Designing a minibinder for a SAV0927 family protein

The target is a SAV0927 family protein from Priestia, or possibly one domain of it. Its site is an exposed strand, the loop leading into it, and a neighboring, partly hydrophobic surface.

Target sequence: MLQEKETPIVYYYCIATDDCRYDFSIIYSNMFCGKAMVIFIQTGNMALLCSDDMEDEELQIEKLGIKIVDIIQCKTFLQLVLQQI

Starting binder, 93 residues: GLKIIFGYKIELGELSISDNGKEVAKSLTAQYKSFSPTPEPGKISEDELLEIHKKLIRLILKVFGVSEEDIDEIVEEEIKEFKEFLKKVLKNN

Here is the predicted structure of the unmutated complex.
Amino acid sequence: MLQEKETPIVYYYCIATDDCRYDFSIIYSNMFCGKAMVIFIQTGNMALLCSDDMEDEELQIEKLGIKIVDIIQCKTFLQLVLQQI
Amino acid sequence: GLKIIFGYKIELGELSISDNGKEVAKSLTAQYKSFSPTPEPGKISEDELLEIHKKLIRLILKVFGVSEEDIDEIVEEEIKEFKEFLKKVLKNN
Repeated sequence: MLQEKETPIVYYYCIATDDCRYDFSIIYSNMFCGKAMVIFIQTGNMALLCSDDMEDEELQIEKLGIKIVDIIQCKTFLQLVLQQI
Repeated sequence: GLKIIFGYKIELGELSISDNGKEVAKSLTAQYKSFSPTPEPGKISEDELLEIHKKLIRLILKVFGVSEEDIDEIVEEEIKEFKEFLKKVLKNN
């Protein structure tokens, strides 16, 4: 079996809402089969997300543990950054 | 509203990747939770950012099968670059 090679890319975003600070890491690798691994640093929770299907990723986004008051803003932010990559 | 304080891009170089992406994703999640305390929501100090960044890079490189010697070298260089980036962003903006 041939060993595949890639250059993984990691983005780190520090953002703030009116309520609190969020630190997200976004990891791209061919191993994630077209999705990105998103880590919410404050909770240590992770989710595989895809910009094209954020509506279908609602359960994955809930895994991150974003505060309810900020979940829409953070989801919109994540969707935007995932689309630009 | 939502404000982006900063964004930072880490390029890890060319790595050899196993074909088992689902098992890699499970390993990444399990390893991160098993050794990282969950930070309190709200404020993270610059020193905490550096430690989290270091742990994150180490975890990713371990999952991709990089040798411990190469991991130490890559982490040292990335932390040096990240510190310089933080000086610019936090001081000037």

All structures and outcomes here are computed, not measured. Each variant is compared with the parent, the best design so far, and its substitutions are dropped unless it replaces that parent. Substituted residues are always the binder's, and the partners they touch are the target's.

Q: Binder V24 has no steady contact, while F64 rests against target P8 and M31. Do V24I and F64I leave binding intact?

A: No, predicted binding is impaired. I24 makes no steady contact either, and I64 keeps only P8. The shorter side chain probably cannot span both partners.

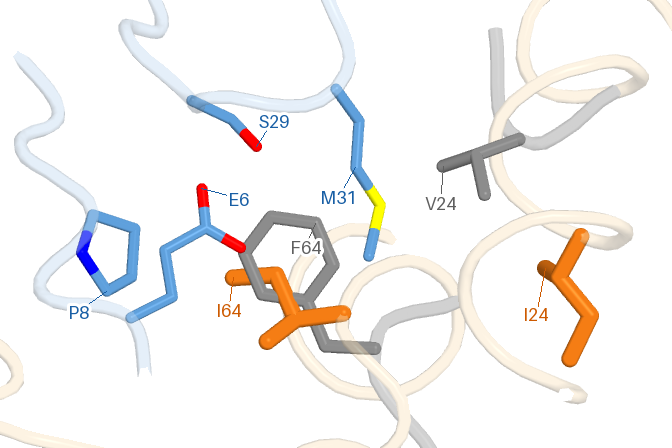
F64I and V24I with target E6, P8, S29 and M31, showing old side chains in gray, new ones in orange and target residues in blue. Only one of the repeated predictions is pictured each time, with dashes for its possible hydrogen bonds; the description keeps to bonds found in a majority of the models.

Q: Binder F6 touches target Y12 and C14, Y8 pairs backbones with Y12, K33 hydrogen-bonds to N45, and I44 touches Q42. What follows from F6E, Y8A, K33H and I44V?

A: Probably weaker engagement. Strand pairing survives, but E6 loses the ring's packing, H33 loses the hydrogen bond, and V44 meets R21 instead. Any of these could contribute.

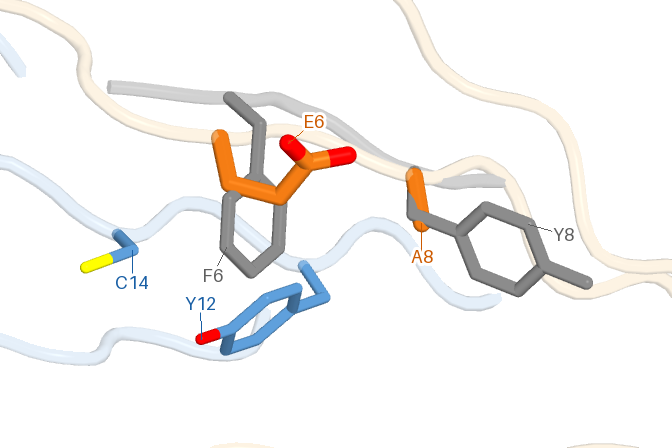
F6E and Y8A beside target Y12 and C14.

Q: Binder L2 touches target I15, Q73 and F77, F6 touches Y12 and C14, and I17 touches E4, E6 and M31. Do L2S, F6G and I17T improve complementarity?

A: No, predicted binding is about unchanged. Hydrophobic contacts disappear, but all three positions keep their backbone hydrogen bonds, and T17 adds one to target E4. Those bonds may matter more here than bulk.

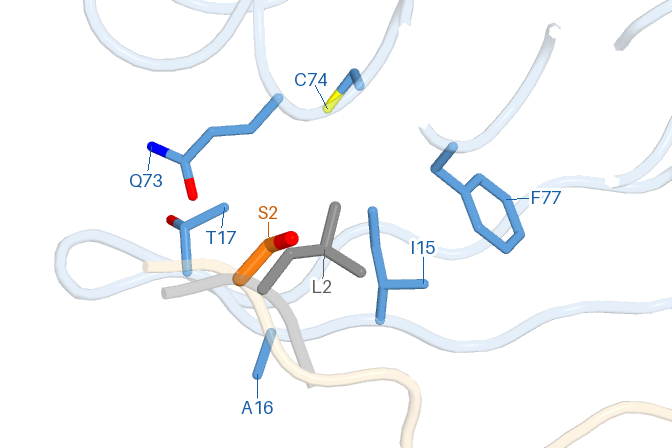
L2S near target I15, Q73 and F77.

Q: Binder L15 pairs backbones with target E6 and touches P8, while I44 meets Q42. Does binding survive L15D and I44K?

A: No, it is predicted to fall sharply. The pose shifts, D15 loses both contacts, K44 meets R21, and binder I17 unpairs from target E4. Both new charges lie near like charges, which may be unfavorable.

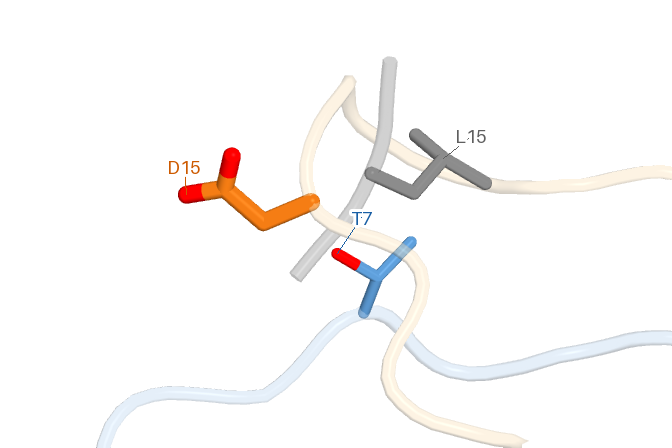
L15D near target T7, with the old binder overlaid on the new pose.

Q: Binder Y32 touches target I39, G44 and M46 and hydrogen-bonds to I41. L49 touches Y12, and I60 touches V10 and I27. How do Y32D, L49F and I60D affect engagement?

A: It is probably far weaker, and the binder cannot be placed reliably. No new contacts can be read, but burying two carboxylates against hydrophobic surface would plausibly be costly.

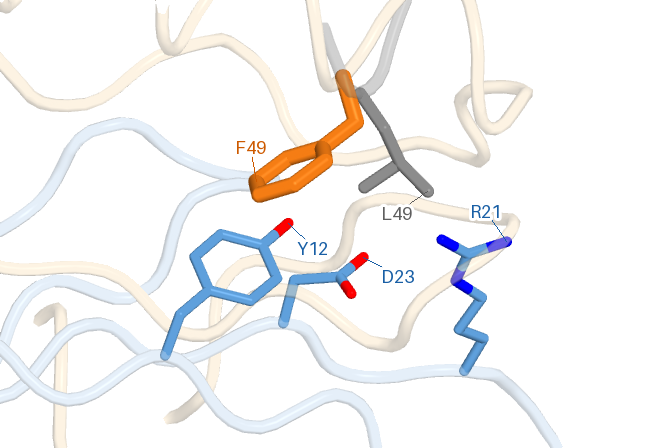
L49F near target Y12, R21 and D23, with the variant overlaid on the earlier pose.

Q: Binder E14 touches target K5, L15 engages E6 and P8, and I57 has no steady partner. Do E14D, L15F and I57L improve the fit?

A: No, modelled binding worsens. The contacts at these positions persist and D14 adds a hydrogen bond to T7, so they do not explain the decline.

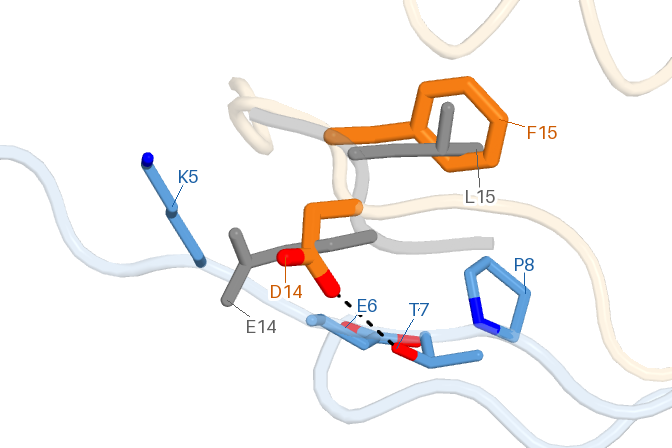
L15F and E14D along target K5, E6, T7 and P8.

Q: Binder L2 touches target I15, Q73 and F77, I10 touches V10, and I52 touches I41. Do L2Q, I10R and I52K preserve binding?

A: No, predicted binding weakens. Q2 trades its partners for a backbone bond to D18, R10 keeps only backbone pairing, and K52 stays against I41. Charges beside hydrophobic partners may be the problem, since polar serine was tolerated at position 2.

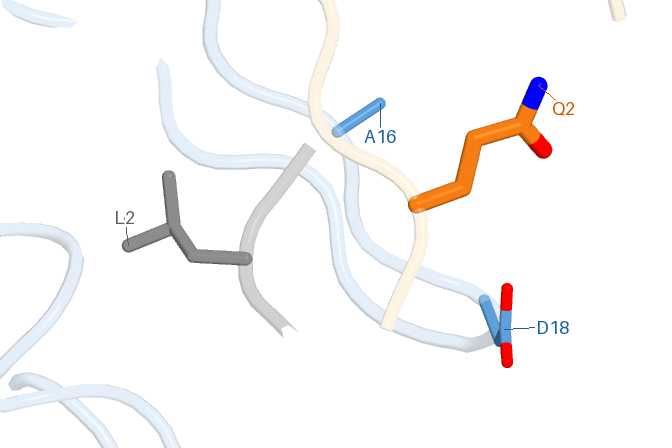
L2Q near target A16 and D18, with the old binder overlaid on the new pose.

Q: Binder I5 lies along target C14 to A16, L12 pairs backbones with P8, G21 grazes M31, and I44 meets Q42. What is expected from I5L, L12M, G21S and I44Q?

A: Probably weaker engagement. L5 and Q44 reach R21 and S21 touches M31, but M12 loses its backbone bond. Like the other replacements of I44, this one gives up Q42, which may contribute.

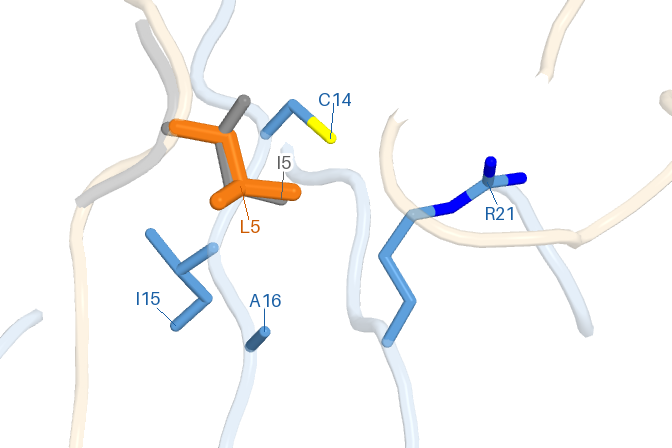
I5L beside target C14, I15, A16 and R21.

Q: Binder I10 touches target V10, E14 touches K5, V24 has no steady partner, and P39 meets Q42. Do I10V, E14D, V24T and P39R improve complementarity?

A: Yes, predicted binding improves, and this variant becomes the parent. Position 10 keeps only backbone pairing, D14 hydrogen-bonds to T7, and R39 pairs backbones with Q42 and T43. Arginine has the backbone NH that proline lacks, which may help, though its effect is not isolated.

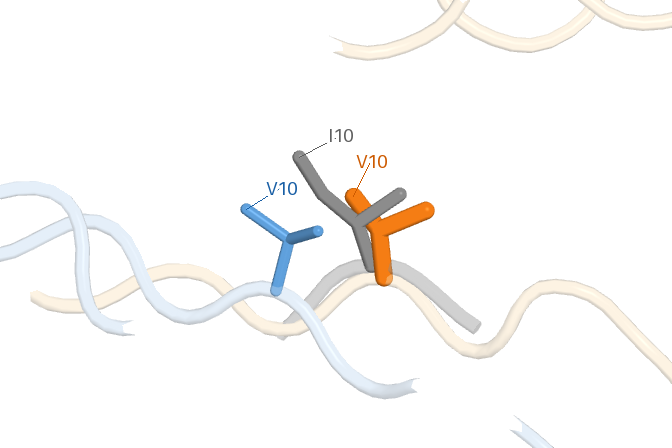
Binder substitution I10V opposite target V10.

Q: Binder V10 pairs backbones with target V10, D14 bonds to T7, and L56 touches I27 and I39. Do V10I, D14E and L56N leave binding intact?

A: Yes, and it is predicted to improve, giving a new parent. The first two substitutions restore starting residues. In a shifted pose, I10 touches target V10 and Y12, E14 returns to K5, and N56 hydrogen-bonds to S25. The amide plausibly satisfies a hydroxyl amid hydrophobic neighbors.

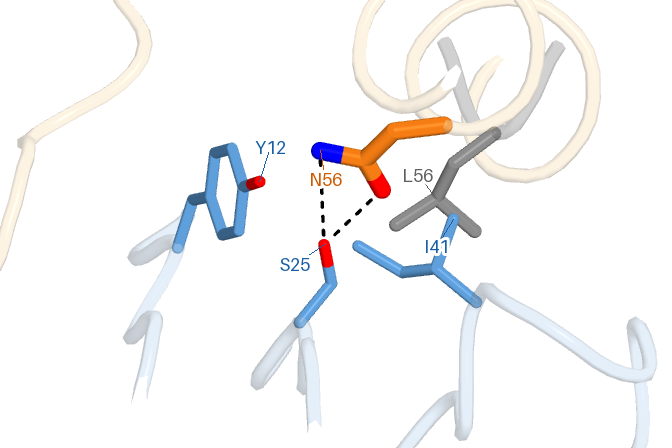
L56N with target Y12, S25 and I41, the old binder overlaid on the new pose.

Q: Binder L15 engages target E6 and P8, T29 touches M37 and M46 to L48, P41 touches D19 to R21, and I52 touches D23 and I41. What do L15P, T29V, P41D and I52A do to engagement?

A: Probably little. The pose shifts, A52 meets Y12, and the other three lose steady contact. Binder L12 regains its backbone bond to target P8, perhaps compensating.

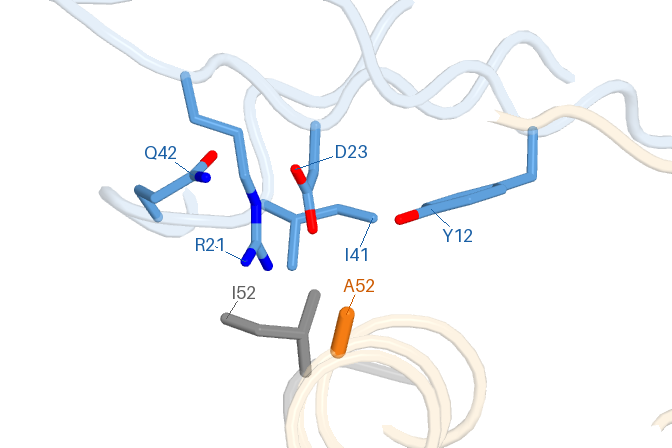
I52A among target Y12, R21, D23, I41 and Q42.

Q: Binder K9 touches target Y11, L15 engages E6 and P8, and R39 now only brushes D19. Do K9V, L15S and R39F improve the fit?

A: No, computed binding stays about level. V9 keeps Y11, while S15 and F39 have no steady partners. Again, the contacts of L15 appear dispensable.

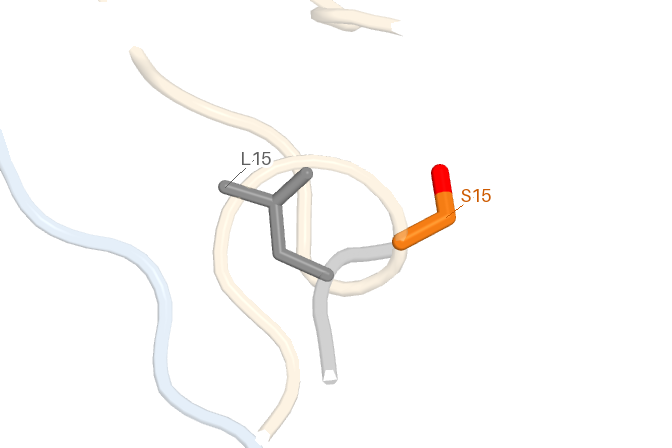
L15S, with the old binder overlaid on the new pose and no target residue close enough to draw.

Q: Binder G1 bonds to target D18, L15 engages E6 and P8, K33 meets T43 and N45, and N56 bonds to S25. Does binding withstand G1H, L15K, K33S and N56Y?

A: No, the predicted loss is large. The pose shifts, H1 keeps its bond, and K15 and S33 lose contact. Y56 touches Y12 and I41 but forfeits the S25 bond. That loss, the added bulk or the charge at position 15 could be responsible.

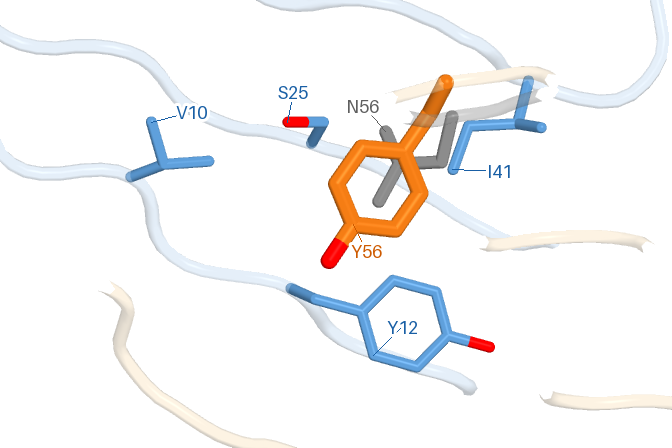
N56Y with target V10, Y12, S25 and I41.

Q: Binder T24 has no steady partner, and Y32 now touches target N45 and G65. What consequence do T24V and Y32F have for engagement?

A: It is probably stronger, and this variant becomes the parent. The restored V24 makes no steady contact, while F32 settles against I39. A ring without a hydroxyl likely suits that hydrophobic partner, although valine could also help indirectly.

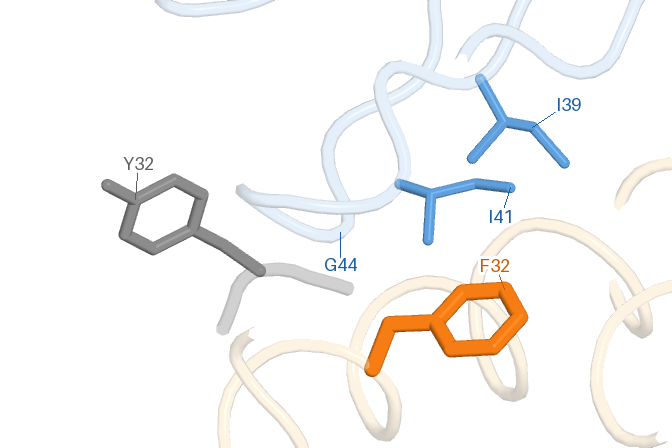
Y32F near target I39, I41 and G44, with the old binder overlaid on the new pose.

Q: Binder Y8 pairs backbones with target Y12, while I17 pairs with E4 and also touches K5, E6 and M31. Do Y8A and I17P improve complementarity?

A: No, predicted binding is much worse. A8 stays paired, but the pose shifts and binder positions 15 to 17 lose their contacts. Proline cannot donate a backbone hydrogen bond, which may unzip this segment.

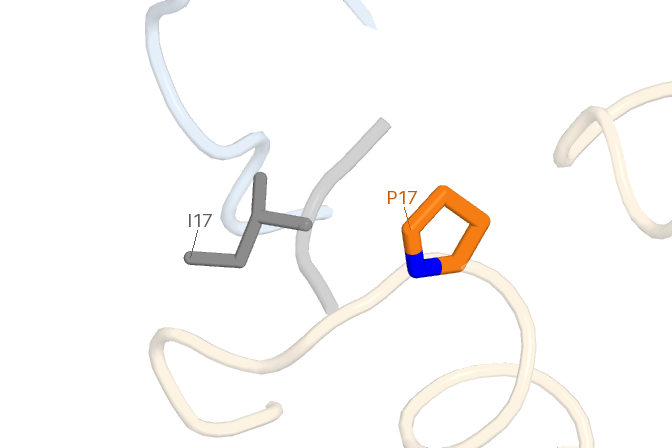
I17P, with the old binder overlaid on the new pose and no target residue close enough to draw.

Q: Binder S16 touches target Q3, I17 engages E4 to E6 and M31, T29 touches I39 and M46, and P41 touches D19 and C20. Do S16D, I17L, T29K and P41A preserve binding?

A: No, modelled binding declines. D16 only grazes E4 and K5, L17 stays paired but packs against E6 alone, and K29 and A41 lose contact. Similar losses were tolerated earlier, so the cause is unclear.

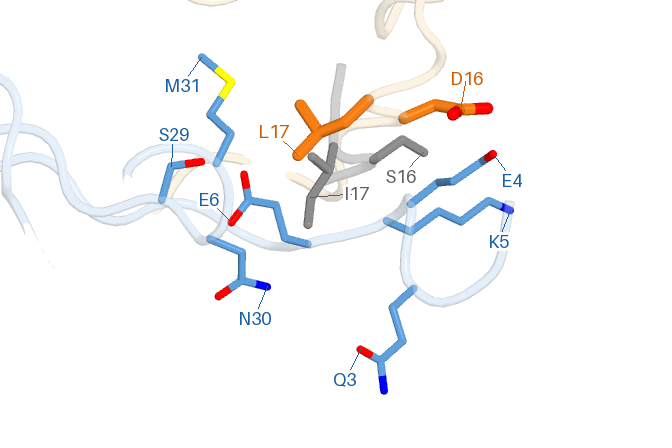
I17L and S16D near target Q3 to E6 and S29 to M31.

Q: Binder S16 touches target Q3, and K33 lightly brushes T43 to N45. What do S16T and K33L mean for engagement?

A: It is probably weaker. T16 keeps Q3, L33 grazes Q42, and binder V63 loses target M31. These small changes offer no clear explanation.

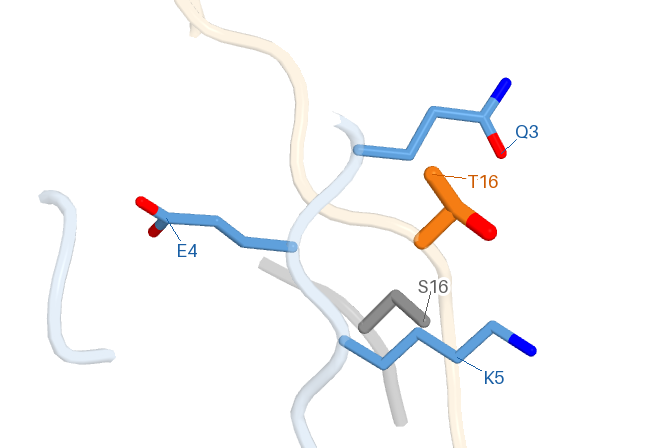
S16T beside target Q3, E4 and K5.

The best design overall is the T24V, Y32F variant. After reversions, it differs from the start by Y32F, P39R and L56N, and is predicted to bind far better, with a confidently modelled interface.

Final binder: GLKIIFGYKIELGELSISDNGKEVAKSLTAQFKSFSPTREPGKISEDELLEIHKKNIRLILKVFGVSEEDIDEIVEEEIKEFKEFLKKVLKNN

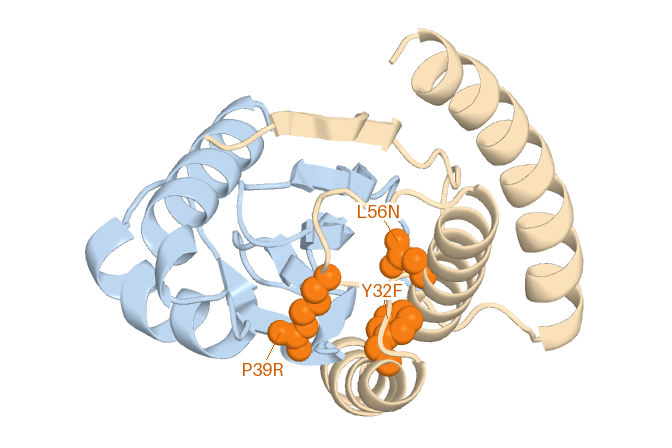
The final complex, with the target pale blue, the binder pale orange and side chains that differ from the start as orange spheres.

The predictions favor a binder whose positions 3 to 10 pair backbones with target V10 to A16, and whose position 17 can pair with target E4. Isoleucine or threonine serves at 17. Behind this edge, they favor hydrophobic side chains: binder F32 on target I39, I60 on I27, and F64 across P8 and M31. Within that surface they favor a small hydrogen-bonding side chain, binder N56, facing target S25. Arginine at binder 39 is carried along, but appears replaceable.

Since substitutions always came in groups, the cautions are inferences. The predictions disfavor charges at binder positions 10, 15, 32, 52 and 60, proline at 17, a bulky ring at 56, and replacing Y8, K33 or I44.